# Recognition of Hfq by a 91-residue minibinder

The target is the RNA chaperone Hfq from Brevibacillus: MKPINVQDSYLHYLITKEIPVTLITKNGVPLKGTIAYSDAYTVTMQSQGKQSLFFKAAISTITPVKPVPLPEILK

The starting binder is: SNVDFSKFSRANLRKGFRRMLRLAIRKGVEPKVIRAFRRVARDNGFDDVAEDRSEDPELDGGEFEIPPGEAELLEIYFAFMRLVKEYVESQ

Predicted starting complex, target first:
Amino acid sequence: MKPINVQDSYLHYLITKEIPVTLITKNGVPLKGTIAYSDAYTVTMQSQGKQSLFFKAAISTITPVKPVPLPEILK
Amino acid sequence: SNVDFSKFSRANLRKGFRRMLRLAIRKGVEPKVIRAFRRVARDNGFDDVAEDRSEDPELDGGEFEIPPGEAELLEIYFAFMRLVKEYVESQ
Repeated sequence: MKPINVQDSYLHYLITKEIPVTLITKNGVPLKGTIAYSDAYTVTMQSQGKQSLFFKAAISTITPVKPVPLPEILK
Repeated sequence: SNVDFSKFSRANLRKGFRRMLRLAIRKGVEPKVIRAFRRVARDNGFDDVAEDRSEDPELDGGEFEIPPGEAELLEIYFAFMRLVKEYVESQ
């Protein structure tokens, strides 16, 4: 697994800008909402007034509704 | 580490550590991280949690939805994960 500095910056941007995302788990279940928090192993989603915690190991994809500007997250 | 568990009841700490460990096992978190979960639980006086091998079916929904009356558990989850990260990095 690569070092996650870029991944951490990507998640930080999604959290701070409250970008809507679709999170798809490895068993294929989608959840739409915003990412409220992330640490080394987990992501917490806010969806429809509820919070759900996911292990990163169980996440297949996180797809934002709009492109994330790479120069901004690499600053 | 500046993690302070003294503001939480021991019952909530046990519940939170156990739920987090069981979810991690069920979701296929890698073995070295699972061992760190167990070590952190043991170091905090929860040997019963550290030896728990269950994939508890009541977590079949797969994700922690945080019940309204259990907001303290989310704080415990974050604190527990911080200690796990620190242990893994010390190895």

No assay stands behind these results: every structure and every effect on binding is a model's prediction.

The site spans several strands of Hfq, its D39–Y41 loop and the helical residues A57 and A58. In the starting complex, binder residues M20, L23, A24, V29, F37 and M81 gather around Hfq F55. A short binder strand pairs with the target, F64 and I66 making backbone hydrogen bonds to Hfq L53 and Q51. Binder helix 4 lies against Hfq Y37, A40, Y41, T42 and L53.

Each step edits the template, meaning the best design so far. Target residues are marked Hfq; all others belong to the binder.

## Around Hfq F55 and L53

Step 1. At first look, A24D/F64Y seems to hurt predicted binding badly. In the template, A24 on helix 1 rests against Hfq F55, and F64 against Hfq L53. The variant cannot be placed reliably on the target. A carboxylate beside an aromatic ring is a plausible liability, but its effect cannot be separated from that of the new hydroxyl at 64.

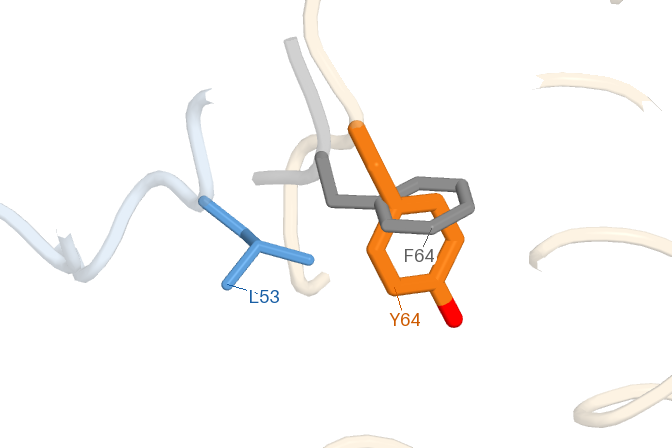
F64Y beside Hfq L53, with the old side chain gray, the new one orange and the target's residues blue. Throughout, dashed lines are the polar contacts of just the one model drawn; some don't hold up in repeat predictions, and the text doesn't count them.

Step 2. Swapping in V29A is expected to leave a far weaker binder. V29 reaches Hfq F55 from the loop after helix 1, and with alanine no dependable binding arrangement emerges. The branched side chain probably helps close the nonpolar enclosure around the ring.

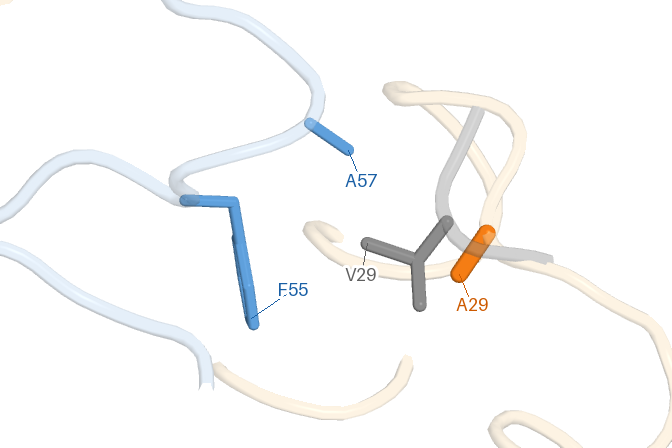
V29A, laid onto the template's pose, with Hfq F55 and A57.

Step 3. With A24I/F64I, the modelled hold on Hfq loosens. The variant's placement is uncertain, so the fate of the contacts with Hfq F55 and L53 is unknown. Both positions stay nonpolar, which suggests a problem of shape: crowding at 24, lost ring packing at 64, or both.

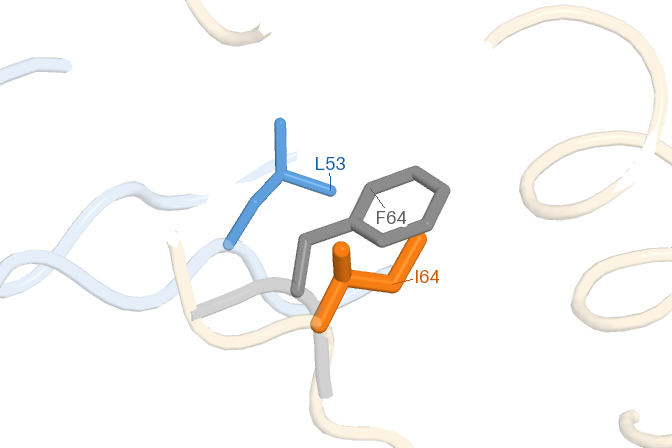
F64I with Hfq L53.

Step 4. The L74E variant, built from the template, is predicted to be much the weaker binder. L74 on helix 4 only grazes Hfq Q51 and L53, yet the variant has no trustworthy docked position. So slight a contact hardly explains the loss; a charge here may disturb the binder's own packing.

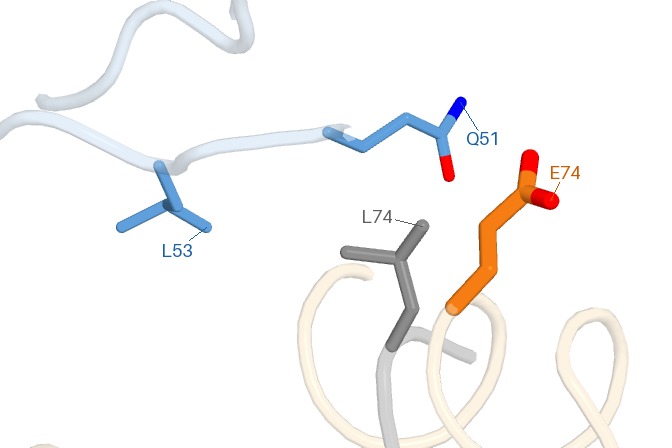
L74E, laid onto the template's pose, with Hfq Q51 and L53.

Step 5. Carrying F37M, the computed complex appears far more stable than the template's. F37 on helix 2 presses against Hfq F55, whereas methionine only brushes it, and M81 loses its contact with Hfq T42. These contacts do not account for the gain, though a flexible chain may fit the cluster more easily than a rigid ring. The F37M variant becomes the template.

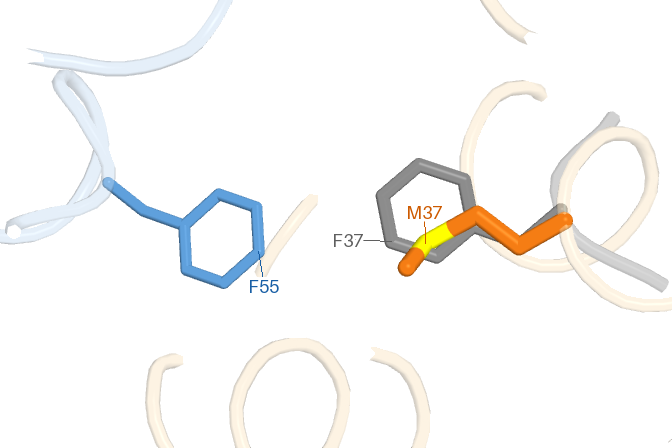
F37M with Hfq F55.

Step 6. On a quick reading, A24Y seems to do great harm to predicted binding. Alanine sits directly against Hfq F55, and with tyrosine the binder finds no convincing seat. Aspartate, isoleucine and tyrosine differ in chemistry but are all larger than alanine, so limited room is the likely theme, although only tyrosine is tested alone.

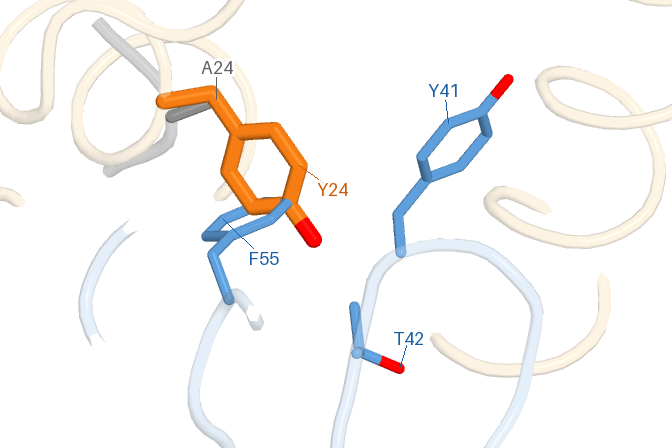
A24Y, laid onto the template's pose, with Hfq Y41, T42 and F55.

Step 7. Introducing V29A/F64I is expected to make the binder much weaker. A29 has no lasting contact with the target, where valine met Hfq F55. I64 keeps the backbone hydrogen bond to Hfq L53 but gives up the packing. Since V29A alone is damaging in step 2, it is the likelier cause.

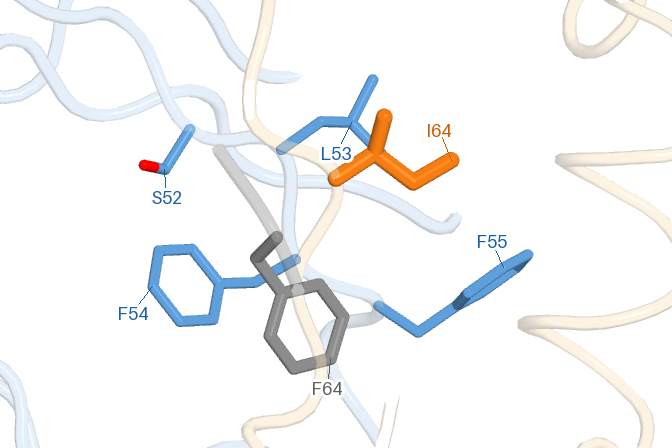
F64I with Hfq S52, L53, F54 and F55.

## The paired strand and the rim of the site

Step 8. With F64I/K85I, the predicted hold on Hfq tightens. I64 again retains only its backbone bond. On helix 4, K85 touches Hfq A40 alone, while I85 covers Hfq D39, A40 and Y41. Packing also appears between M37 and Hfq F55, I66 and Hfq S52, and M81 and Hfq T42. A branched nonpolar residue plausibly fits the target loop better than lysine, though K85I is not tested alone. Both edits enter the template.

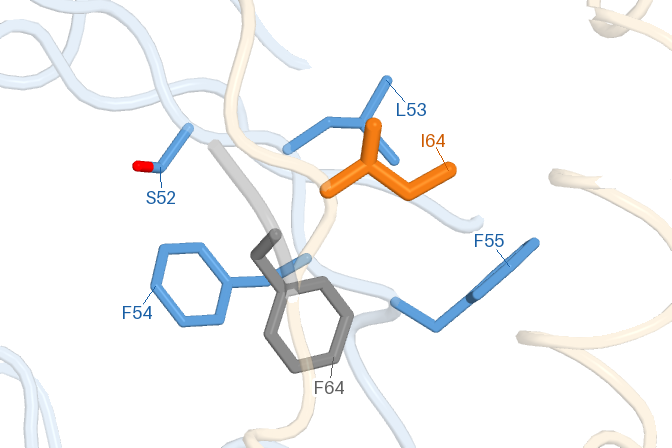
F64I alongside Hfq S52, L53, F54 and F55.

Step 9. Built from this template, M20V/E65W is computed to be the weaker binder. M20 on helix 1 spans Hfq L53 and F55, but the shorter valine reaches only the latter. E65, which in this template skims Hfq Q51 and S52, gives way to a tryptophan lying on Hfq K50 and S52, while I66 loses Hfq S52. The new packing may fail to repay what is lost, but either edit could be responsible.

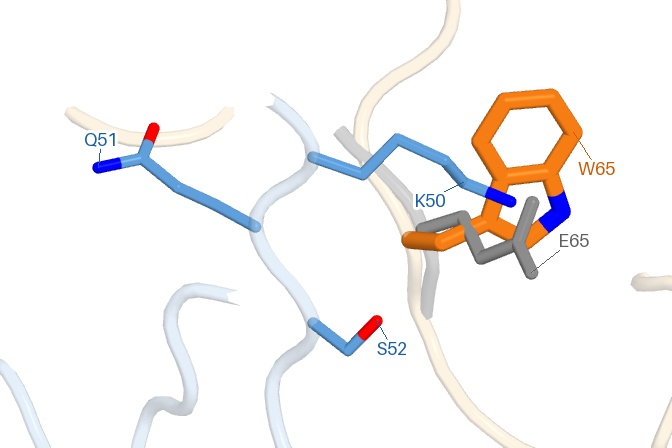
E65W with Hfq K50, Q51 and S52.

Step 10. Carrying E30M/P68I, the modelled complex appears far less stable than the template's. The loop residues E30 and P68 make glancing contact with Hfq Y41 and G49, respectively, and neither replacement stays in touch with the target. The binder shifts, parting E63 and I66 from Hfq S52 and F78 from Hfq T44. Proline's rigidity or glutamate's preference for water may help set the shape of these loops.

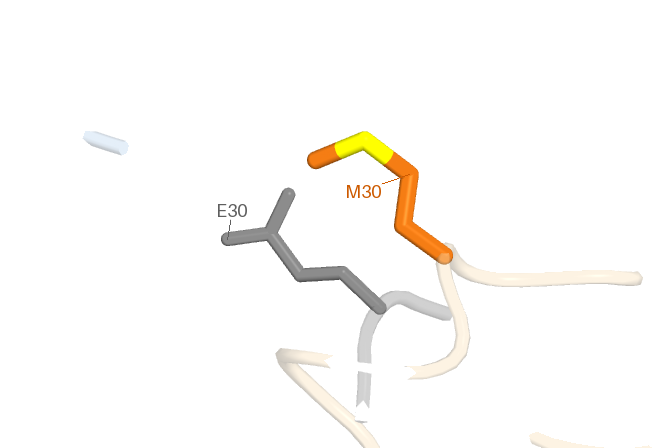
E30M, with the old binder laid onto the new pose and no Hfq residue near enough to draw.

Step 11. At first look, K27T/E63Y seems to help predicted binding. Threonine at the end of helix 1 preserves lysine's contact with Hfq A58. Just before the binder strand, Y63 keeps glutamate's contacts with Hfq S52 and F54 and adds Hfq L31. An aromatic ring should suit this largely nonpolar patch, although the credit cannot be divided between the edits. Both join the template.

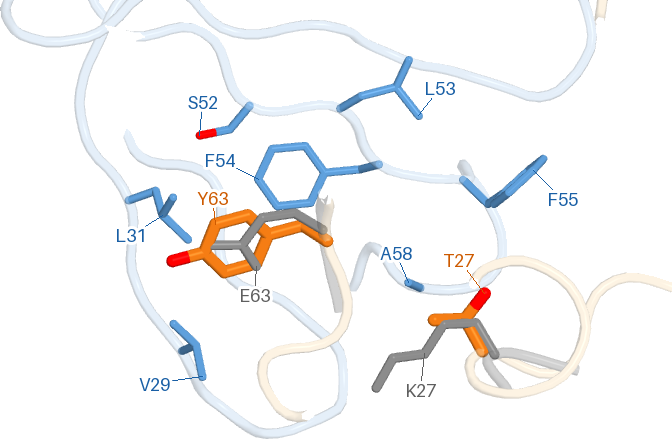
E63Y and K27T with Hfq V29, L31, S52 to F55, and A58.

## Hfq Y37 and the end of binder helix 1

Step 12. Swapping in F78R is expected to leave an equally good binder. F78 on helix 4 lies against Hfq Y37 and T44. Arginine keeps the first contact and trades the second for a hydrogen bond to Hfq Q51. Meanwhile P68 settles against Hfq G49 and I66 leaves Hfq S52. Gains and losses seem to cancel, and the template stands.

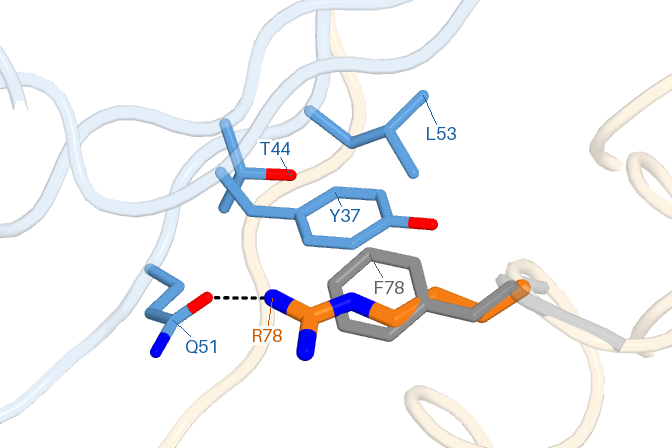
F78R with Hfq Y37, T44, Q51 and L53.

Step 13. With T27N/F78R, the computed hold on Hfq is essentially unchanged. R78 makes the same trade as before, and asparagine meets Hfq A58 as threonine does. Position 27 appears to accept different small polar residues. Neither edit is kept.

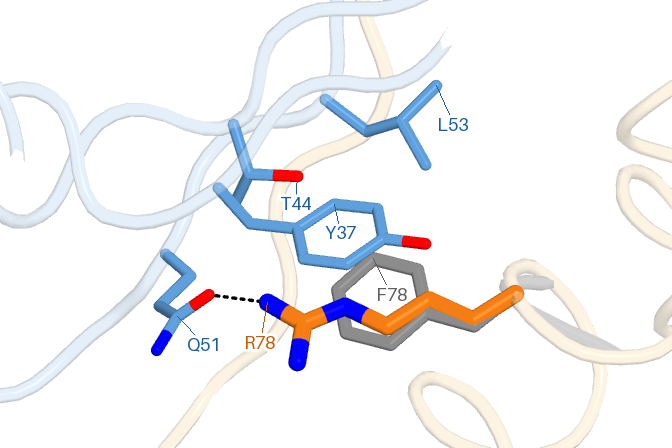
F78R among Hfq Y37, T44, Q51 and L53.

Step 14. The L23K/T27S variant is predicted to bind about as well as its template. K23 lies on Hfq F55 as leucine does, presumably using its methylene chain while the charge stays in water. Position 27 exchanges Hfq A58 for Hfq F55, and L74 gains packing against Hfq Q51. The ring stays covered, and the template is retained.

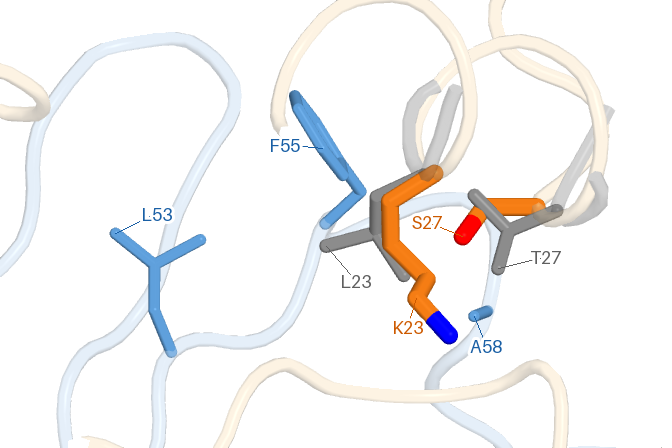
T27S and L23K with Hfq L53, F55 and A58.

Step 15. Carrying G28I, the modelled complex appears about as stable as the template's. Glycine and isoleucine alike only skirt Hfq A57 from the loop, so the added side chain seems to find little to grip. The template keeps glycine.

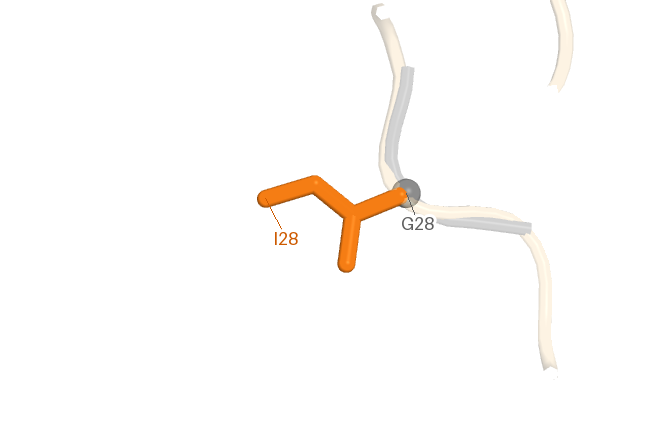
G28I, with no Hfq residue near enough to draw.

Step 16. On a quick reading, G28Y/F78Q seems neutral for predicted binding. Even tyrosine at 28 remains marginal to Hfq A57. Q78 holds Hfq Y37 but not Hfq T44, and I66 loses Hfq S52. Contact with Hfq Y37, shared by phenylalanine, arginine and glutamine, may be enough at 78. Neither edit is carried forward.

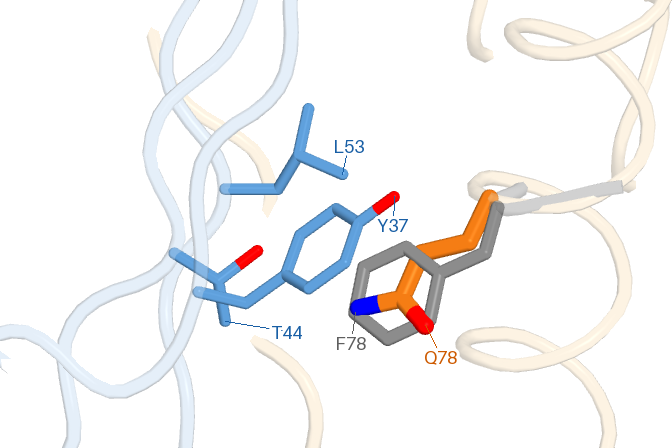
F78Q with Hfq Y37, T44 and L53.

## The interface as a whole

The best design of the series is the template from step 11, F37M/F64I/K85I/K27T/E63Y, predicted to bind far better than the start through a confidently modelled interface.

Its sequence is: SNVDFSKFSRANLRKGFRRMLRLAIRTGVEPKVIRAMRRVARDNGFDDVAEDRSEDPELDGGYIEIPPGEAELLEIYFAFMRLVIEYVESQ

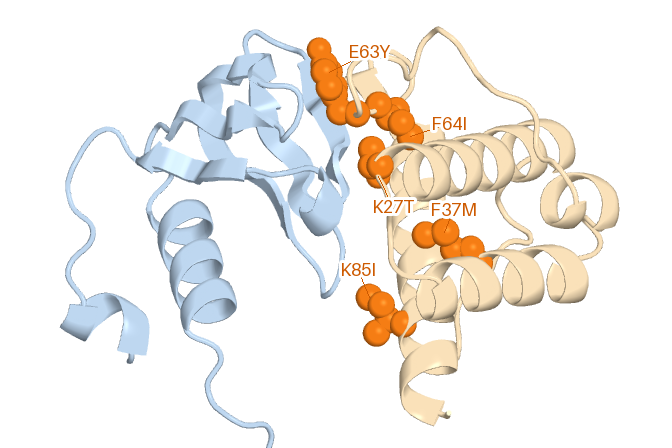
The whole final complex, with Hfq pale blue, the binder pale orange and the side chains that differ from the start as orange spheres.

The predictions favor a closely fitted nonpolar enclosure for Hfq F55: small alanine at 24, valine at 29 and methionine in preference to phenylalanine at 37, supported by M20 and M81. Beside it, positions 64 and 66 pair with Hfq L53 and Q51 through the backbone, which does not require a ring at 64. At the rim, the favored designs place an aromatic residue at 63 against Hfq L31 and F54 and a branched nonpolar one at 85 against the Hfq D39–Y41 loop, though each is seen only with a partner edit.

Positions 23, 27, 28 and 78 tolerate the alternatives tried. The predictions disfavor bulk at 24, shortening at 29 and a negative charge at 74, as well as the pairs M20V/E65W and E30M/P68I. Residues with only faint target contact therefore deserve care, since they may hold the interface in shape.